# Substitutions in a minibinder against a bacterial EthD domain-containing protein

The binder covered a surface of the target, a bacterial EthD domain-containing protein, where an alanine-rich helical stretch lies beside β-strands and short loops. Variants of the 68-residue minibinder were ranked in series, each against the parent sequence, meaning the best design up to that point. All structures and all changes in binding were computed predictions, and none was checked by experiment.

Target sequence: MIVLSVLYPKSAGSRFDYEYYLTKHMPLAAARFSSMTKSTVMRGVSAPDGSAAAYEVITLLEFPSAEALAADMAAHGAEVTGDVANATDIQPVLQISEVVEPQGNSLDL

Starting binder sequence: QKVHLSREEKIAVLKFAVEFAKELGPKNLQVFVFQAFARNEQEKAKKDPNFDPEELRLVDEFFSIVNQ

The two are predicted to dock like this:
Amino acid sequence: MIVLSVLYPKSAGSRFDYEYYLTKHMPLAAARFSSMTKSTVMRGVSAPDGSAAAYEVITLLEFPSAEALAADMAAHGAEVTGDVANATDIQPVLQISEVVEPQGNSLDL
Amino acid sequence: QKVHLSREEKIAVLKFAVEFAKELGPKNLQVFVFQAFARNEQEKAKKDPNFDPEELRLVDEFFSIVNQ
Repeated sequence: MIVLSVLYPKSAGSRFDYEYYLTKHMPLAAARFSSMTKSTVMRGVSAPDGSAAAYEVITLLEFPSAEALAADMAAHGAEVTGDVANATDIQPVLQISEVVEPQGNSLDL
Repeated sequence: QKVHLSREEKIAVLKFAVEFAKELGPKNLQVFVFQAFARNEQEKAKKDPNFDPEELRLVDEFFSIVNQ
């Protein structure tokens, strides 16, 4: 399983339109990326010392394989990525990760 | 959910990725997402002496652009 992480760094004066992002942008991504199996949007709360979170938003997009991600991105990536400007002026940081499972991941407490 | 691409689909995606990298530059976010796929195909080519030569050419071209 492949995860595309989209991290929006928090900075002074940056704009993030949560209503547009959650009600327009993310539904567009889900409608276009037919191989995407799950999306998770996380709003930054704080850093460990109680200061502002490093990221305004972290979005995780799950795909079954790197091939599936590449195909969706080739077919629809320009439209979906181009739409981000309607929600924010933040330039995101991207990372592609493979999911790995820790020993004892099931919780039976 | 589609997990695997045919030979023809892989070649089409790689052609797109190469042209996209030339047009938008190697650090463009959309170009970056093709790296995982291209790297996986490159690793397969190391293990398969009969790996599709057109696919390998495109993989090599892609990395020549993004590693500039």

## The face of the binder's second helix

Design 1 placed Val33→Trp in the second helix of the starting binder, which could not be positioned reliably on the target, leaving the valine's partners unknown. The substitution was predicted to be deleterious and was dropped. The variant's position was also uncertain, so contacts offered no explanation.

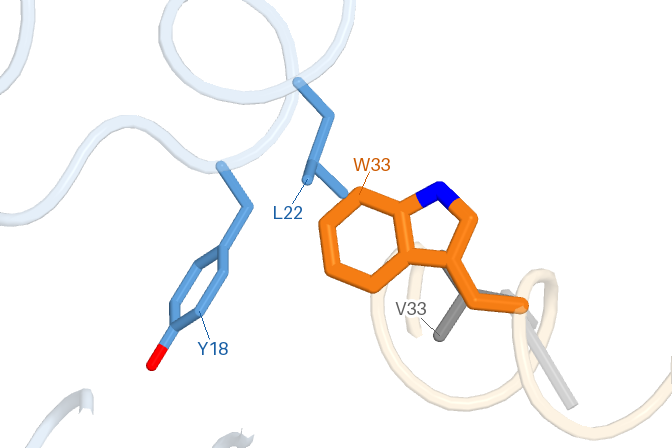
Val33→Trp near target Tyr18 and Leu22, with the old binder overlaid on the new pose, the old side chain gray, the new one orange and target residues blue. Here and below, any dashes link polar atoms that lie close in one sampled model; the text counts only contacts that most of the models share.

Design 2 combined Phe34→Leu + Ala36→His in the same helix, again with no dependable contacts for the old residues. The modelled interface improved, and this design became the parent sequence. The binder now adopted a defined position, with Leu34 against target Ala70 and Ala74 and His36 against the strand residue Ile96. Leucine may have suited the flat alanine patch while histidine reached farther than alanine, but neither substitution was tested alone.

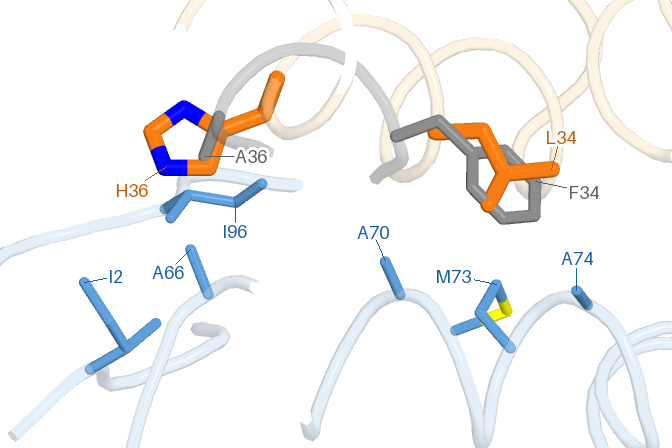
Phe34→Leu + Ala36→His with target Ala70, Met73, Ala74 and Ile96.

Design 3 introduced Phe32→Trp, where the phenylalanine had rested on target strand residues Leu94 and Ile96. The change was predicted to be neutral and was not retained. Tryptophan lay against target Val93 and Leu94, apparently trading one hydrophobic contact for another.

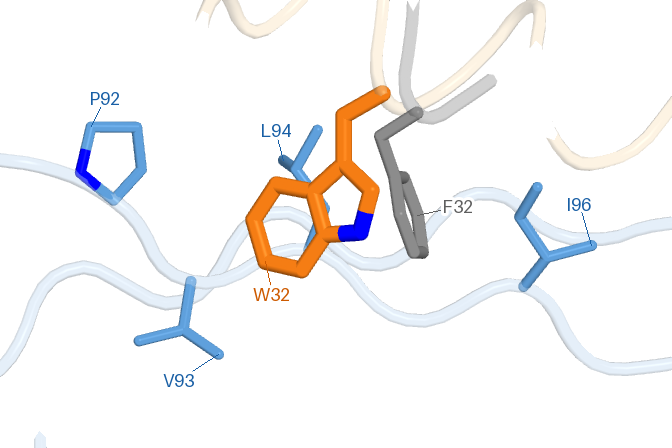
Phe32→Trp with target Pro92, Val93, Leu94 and Ile96.

Design 4 carried Lys10→Ile + Phe37→Tyr. Lys10, in the first helix, had formed a salt bridge with target Glu67, and Phe37, in the second, had lain against Glu67 and Ala70. The pair was expected to reduce affinity greatly and was discarded. The binder could no longer be placed with confidence. Loss of the charge pair, crowding by the added hydroxyl, or both could have been responsible.

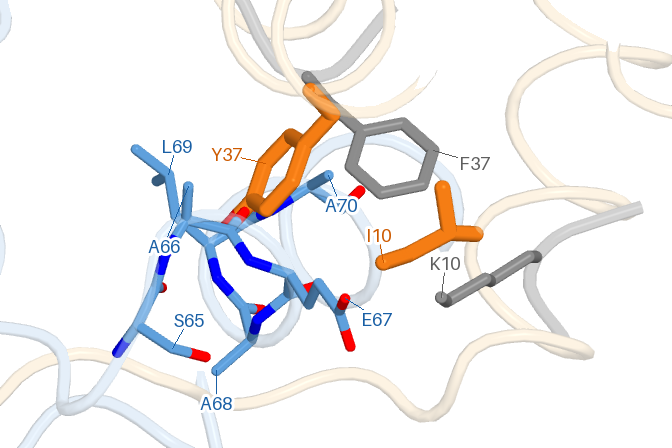
Lys10→Ile + Phe37→Tyr, overlaid on the parent's pose, with target Ser65 through Ala70.

Design 5 made Phe37→Asp alone, replacing the ring that covered target Glu67 and Ala70. It was predicted to be strongly deleterious, and the parent sequence stood. No reliable binding position remained, plausibly because aspartate removed nonpolar surface and brought a negative charge close to the target's glutamate.

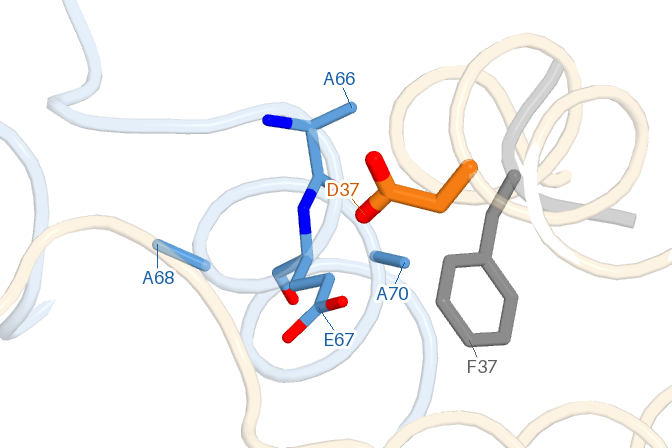
Phe37→Asp, overlaid on the parent's pose, with target Ala66, Glu67, Ala68 and Ala70.

## The strand surface around target Leu94

Design 6 introduced Leu29→Met early in the second helix, where leucine had touched target Leu94. The substitution was expected to enhance affinity and was carried forward. Methionine kept that contact and also reached target Thr81 in a helix and Pro92 in a loop. Its longer, unbranched side chain probably spanned the space between these elements more easily.

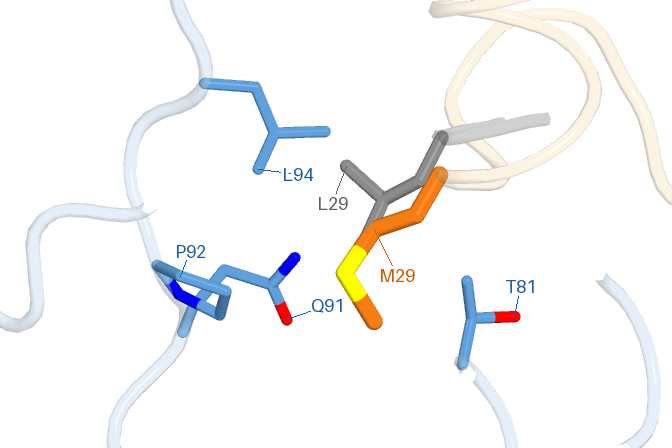
Leu29→Met with target Thr81, Gln91, Pro92 and Leu94.

Design 7 tested Phe32→Gln, at a position that in this parent touched only target Leu94. The change was predicted to be beneficial and joined the parent sequence. Glutamine still leaned on Leu94, and binder Met29 gained contact with target Val84. Since tryptophan had brought no advantage, an aromatic ring seemed unnecessary here, and a slimmer side chain may have let the nearby methionine settle more closely.

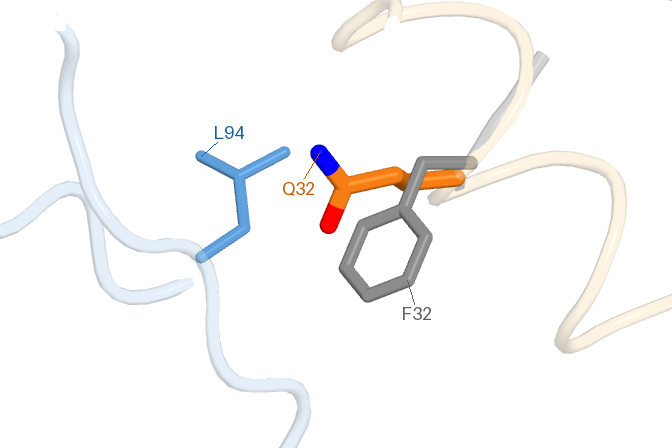
Phe32→Gln with target Leu94.

In design 8, Val33→Ile enlarged a residue seated among target Leu4, Leu69 and Met73, where strand and helix meet. The modelled interface deteriorated, so valine stayed. Isoleucine kept those partners and added Leu94, while binder Gln30 gained a hydrogen bond to the backbone of target Ala78. These gains did not explain the result, although a site with little spare room would fit both this design and the earlier tryptophan.

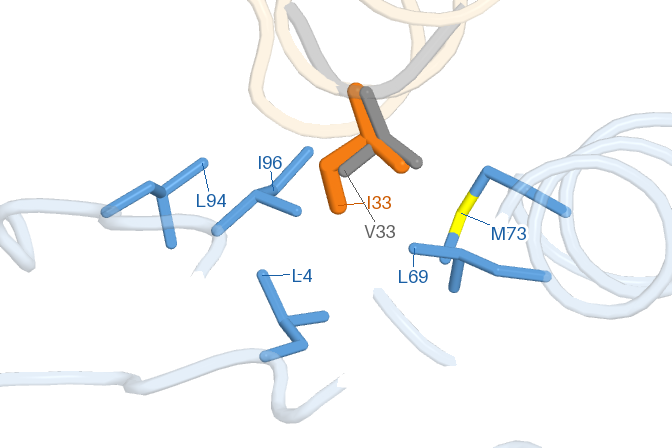
Val33→Ile with target Leu4, Leu69, Met73, Leu94 and Ile96.

## The helical surface from target Glu67 to Thr81

Design 9 combined Leu5→His + Phe20→Met. Leu5, in the binder's N-terminal loop, had contacted target Glu67 and Ala71 and made a backbone hydrogen bond to Glu67, whereas Phe20, in the first helix, had only grazed Ala74. The pair was predicted to be strongly deleterious and was not kept. His5 touched target Glu67 and Ala68 but lacked the hydrogen bond and the Ala71 contact, and Met20 had no consistent partner. A loosened loop may have contributed, but the two effects could not be separated.

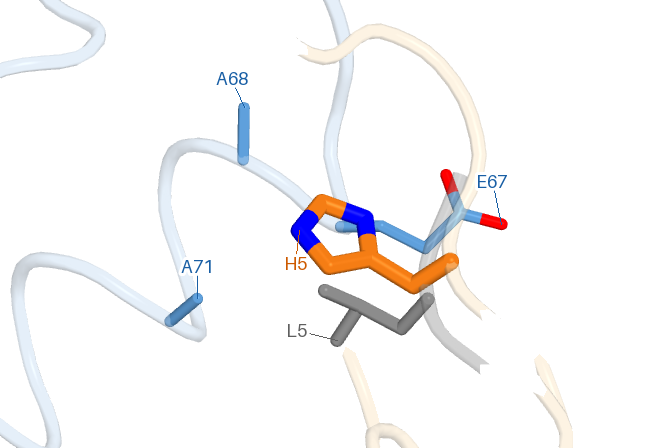
Leu5→His with target Glu67, Ala68 and Ala71.

Design 10 made Gln30→Tyr in the second helix. Glutamine had lain across target Met73, Gly77 and Ala78, hydrogen bonding to the Met73 backbone. The modelled interface deteriorated sharply, and the parent sequence was retained. Tyrosine touched the same residues and Thr81 but lost the hydrogen bond. Its rigid ring was probably too bulky for the shallow hollow over the glycine.

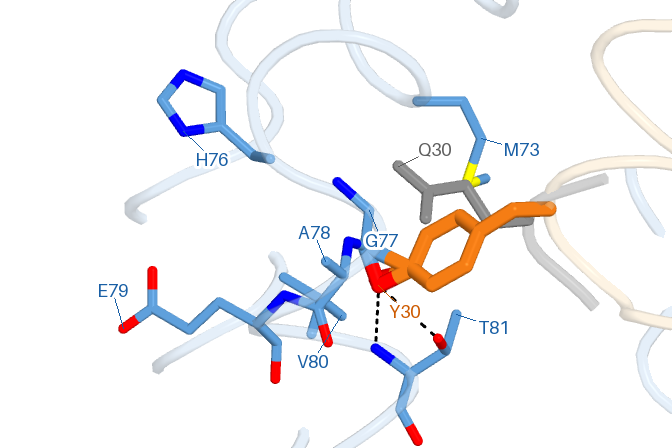
Gln30→Tyr with target Met73, Gly77, Ala78 and Thr81.

Design 11 introduced Phe16→Thr in the first helix, where the ring had met target Ala74. This was expected to enhance affinity and was adopted. Threonine maintained the contact, while binder Gln30 exchanged its hydrogen bond to the Met73 backbone for packing and a hydrogen bond with target Thr81. The smaller residue may have allowed the binder's helices to sit more comfortably on the target.

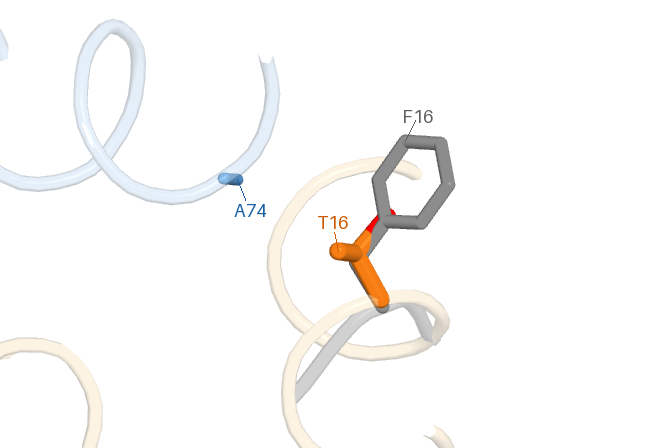
Phe16→Thr with target Ala74.

## The patch at target Ala66, Glu67 and Ala70

In design 12, Lys44→Arg altered a second-helix residue that had formed a salt bridge with target Glu67. The substitution was predicted to be neutral, and lysine remained. Arginine made no persistent target contact, and binder Gln30 lost touch with target Ala78. This particular salt bridge therefore seemed to contribute little, as is common for charge pairs exposed to water.

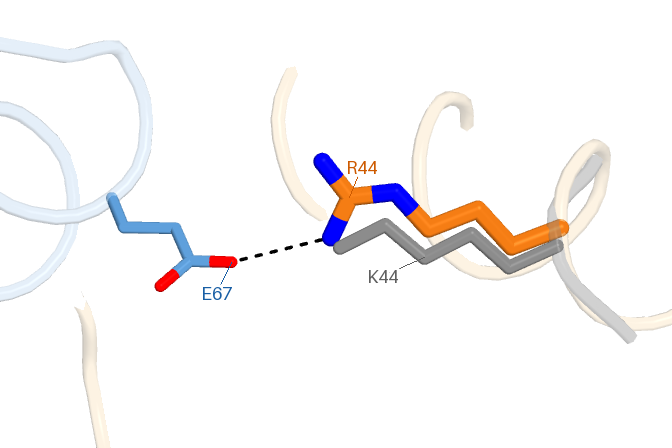
Lys44→Arg with target Glu67.

Design 13 made Phe37→Gln at the position lying over target Glu67 and Ala70. A large reduction in affinity was expected, and phenylalanine was kept. Glutamine reached the same residues, so the identity of the partners did not account for the loss. Because an uncharged amide also fared badly, repulsion was unlikely to be the whole explanation for aspartate, and the broad nonpolar ring itself probably mattered.

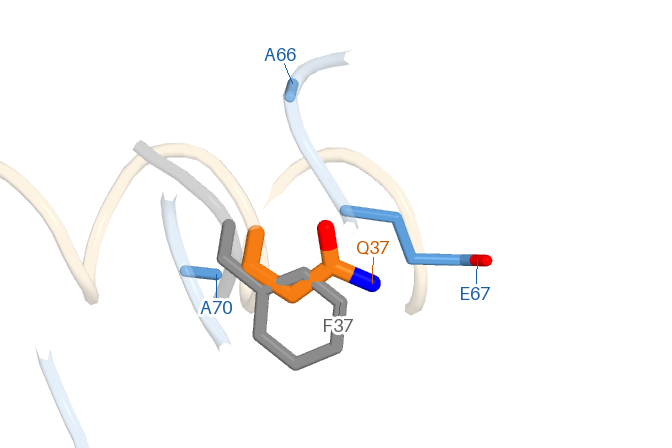
Phe37→Gln with target Ala66, Glu67 and Ala70.

Design 14 placed Asn40→Asp one helical turn farther along, where asparagine had brushed target Ala66. The modelled interface was essentially unchanged, and the substitution was left out. Aspartate made equally slight contact, and binder Gln30 again lost its contact with target Ala78. The position was probably too peripheral for the added charge to matter.

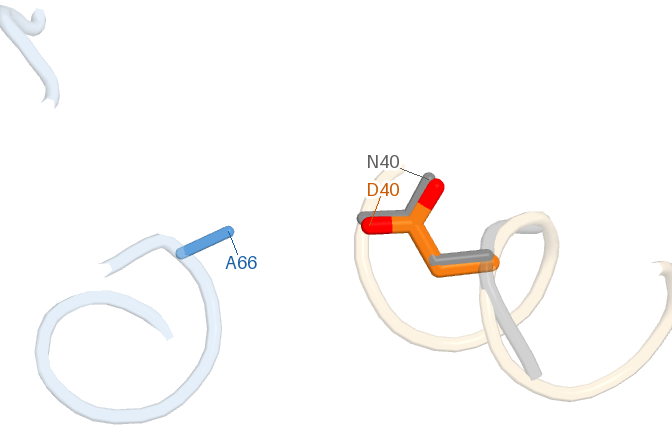
Asn40→Asp with target Ala66.

## The hollow at target Gly77 and the binder's N-terminal loop

Design 15 introduced Gln30→Ile. In this parent, glutamine had contacted target Met73, Gly77, Ala78 and Thr81, with a hydrogen bond to the threonine. The change was predicted to be beneficial and entered the parent sequence. Isoleucine kept Met73, Gly77 and Ala78 but gave up Thr81, and binder Leu34 lost a contact with Met73. The contacts alone did not explain the gain, but a compact hydrophobic side chain may have been less costly to bury here than an amide.

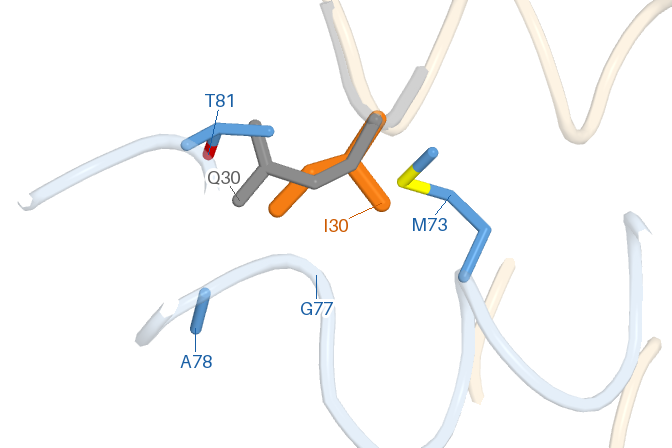
Gln30→Ile with target Met73, Gly77, Ala78 and Thr81.

Design 16 made Lys2→Arg in the N-terminal loop, where lysine had skimmed target Ser35, Pro64, Ser65 and Ala68. Affinity was expected to stay about the same, and the change was not adopted. Arginine extended these glancing contacts to Ala71, but they were probably too loose to distinguish between two long, positively charged residues.

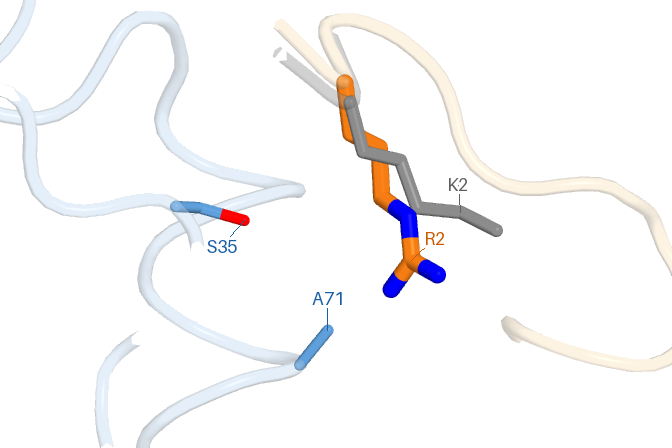
Lys2→Arg with target Ser35 and Ala71.

In design 17, Ile30→Val shortened the side chain resting on target Met73, Gly77 and Ala78. The substitution was predicted to be neutral, so isoleucine stayed. Valine kept Met73 and Gly77 and touched Thr81 in place of Ala78. The site appeared to accept either compact, β-branched hydrophobic residue, in contrast to the much larger tyrosine.

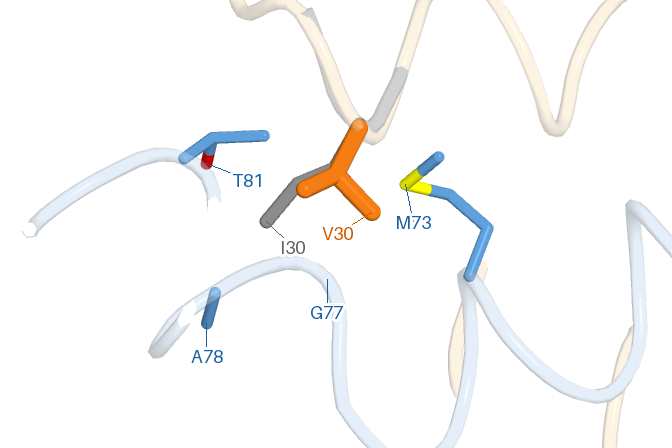
Ile30→Val with target Met73, Gly77, Ala78 and Thr81.

Design 18 tested Leu5→His alone, where leucine had packed against target Glu67 and Ala71 and made a backbone hydrogen bond to Glu67. The modelled interface deteriorated, and leucine was retained. Histidine preserved these interactions and added Ala68, suggesting that its polar ring was simply a poorer match for the alanine-rich surface. The larger loss in design 9 may have involved Phe20→Met or the missing hydrogen bond, although the parent sequences also differed.

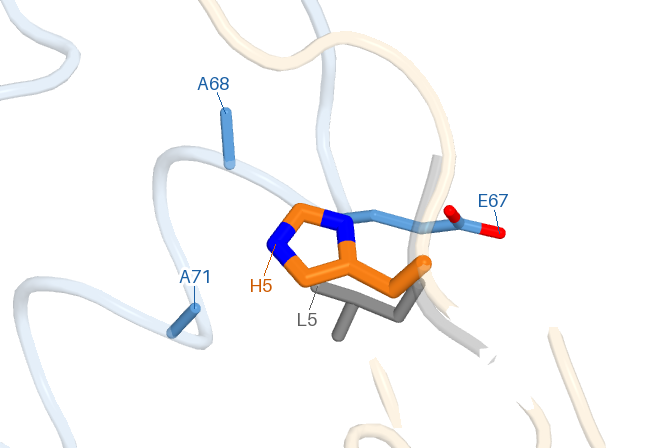
Leu5→His with target Glu67, Ala68 and Ala71.

## The whole interface

Design 15 was the best of the series, and its confidently modelled interface ranked far above that of the starting binder. It carried Phe16→Thr + Leu29→Met + Gln30→Ile + Phe32→Gln + Phe34→Leu + Ala36→His.

Final binder sequence: QKVHLSREEKIAVLKTAVEFAKELGPKNMIVQVLQHFARNEQEKAKKDPNFDPEELRLVDEFFSIVNQ

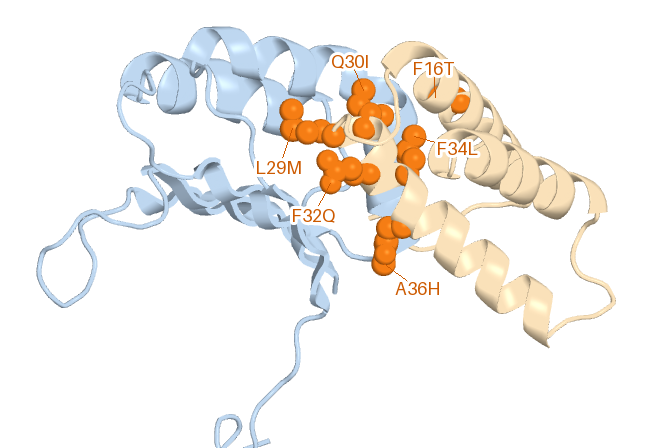
The final complex, with the target pale blue, the binder pale orange and side chains that differ from the start shown as orange spheres.

The predictions favored a second helix that presented closely sized nonpolar side chains to the target. These were a flexible methionine at binder position 29 reaching Thr81, Pro92 and Leu94, isoleucine or valine at 30 over Gly77, a small valine at 33 among Leu4, Leu69 and Met73, and phenylalanine at 37 over Glu67 and Ala70. Binder Leu34 on the alanine patch and His36 on target Ile96 were favored as a pair. Threonine at 16 and glutamine at 32 were each preferred to phenylalanine.

Around target Glu67, the predictions favored keeping binder Leu5. The salt bridge from binder Lys10 persisted but was never tested alone, whereas that from Lys44 appeared dispensable, and positions 2 and 40 tolerated conservative changes. The models argued against enlarging position 33, placing tyrosine at 30 or histidine at 5, and replacing the ring at 37 with a polar or acidic side chain. On this surface, side-chain size and polarity were a better guide to predicted affinity than added contacts or hydrogen bonds.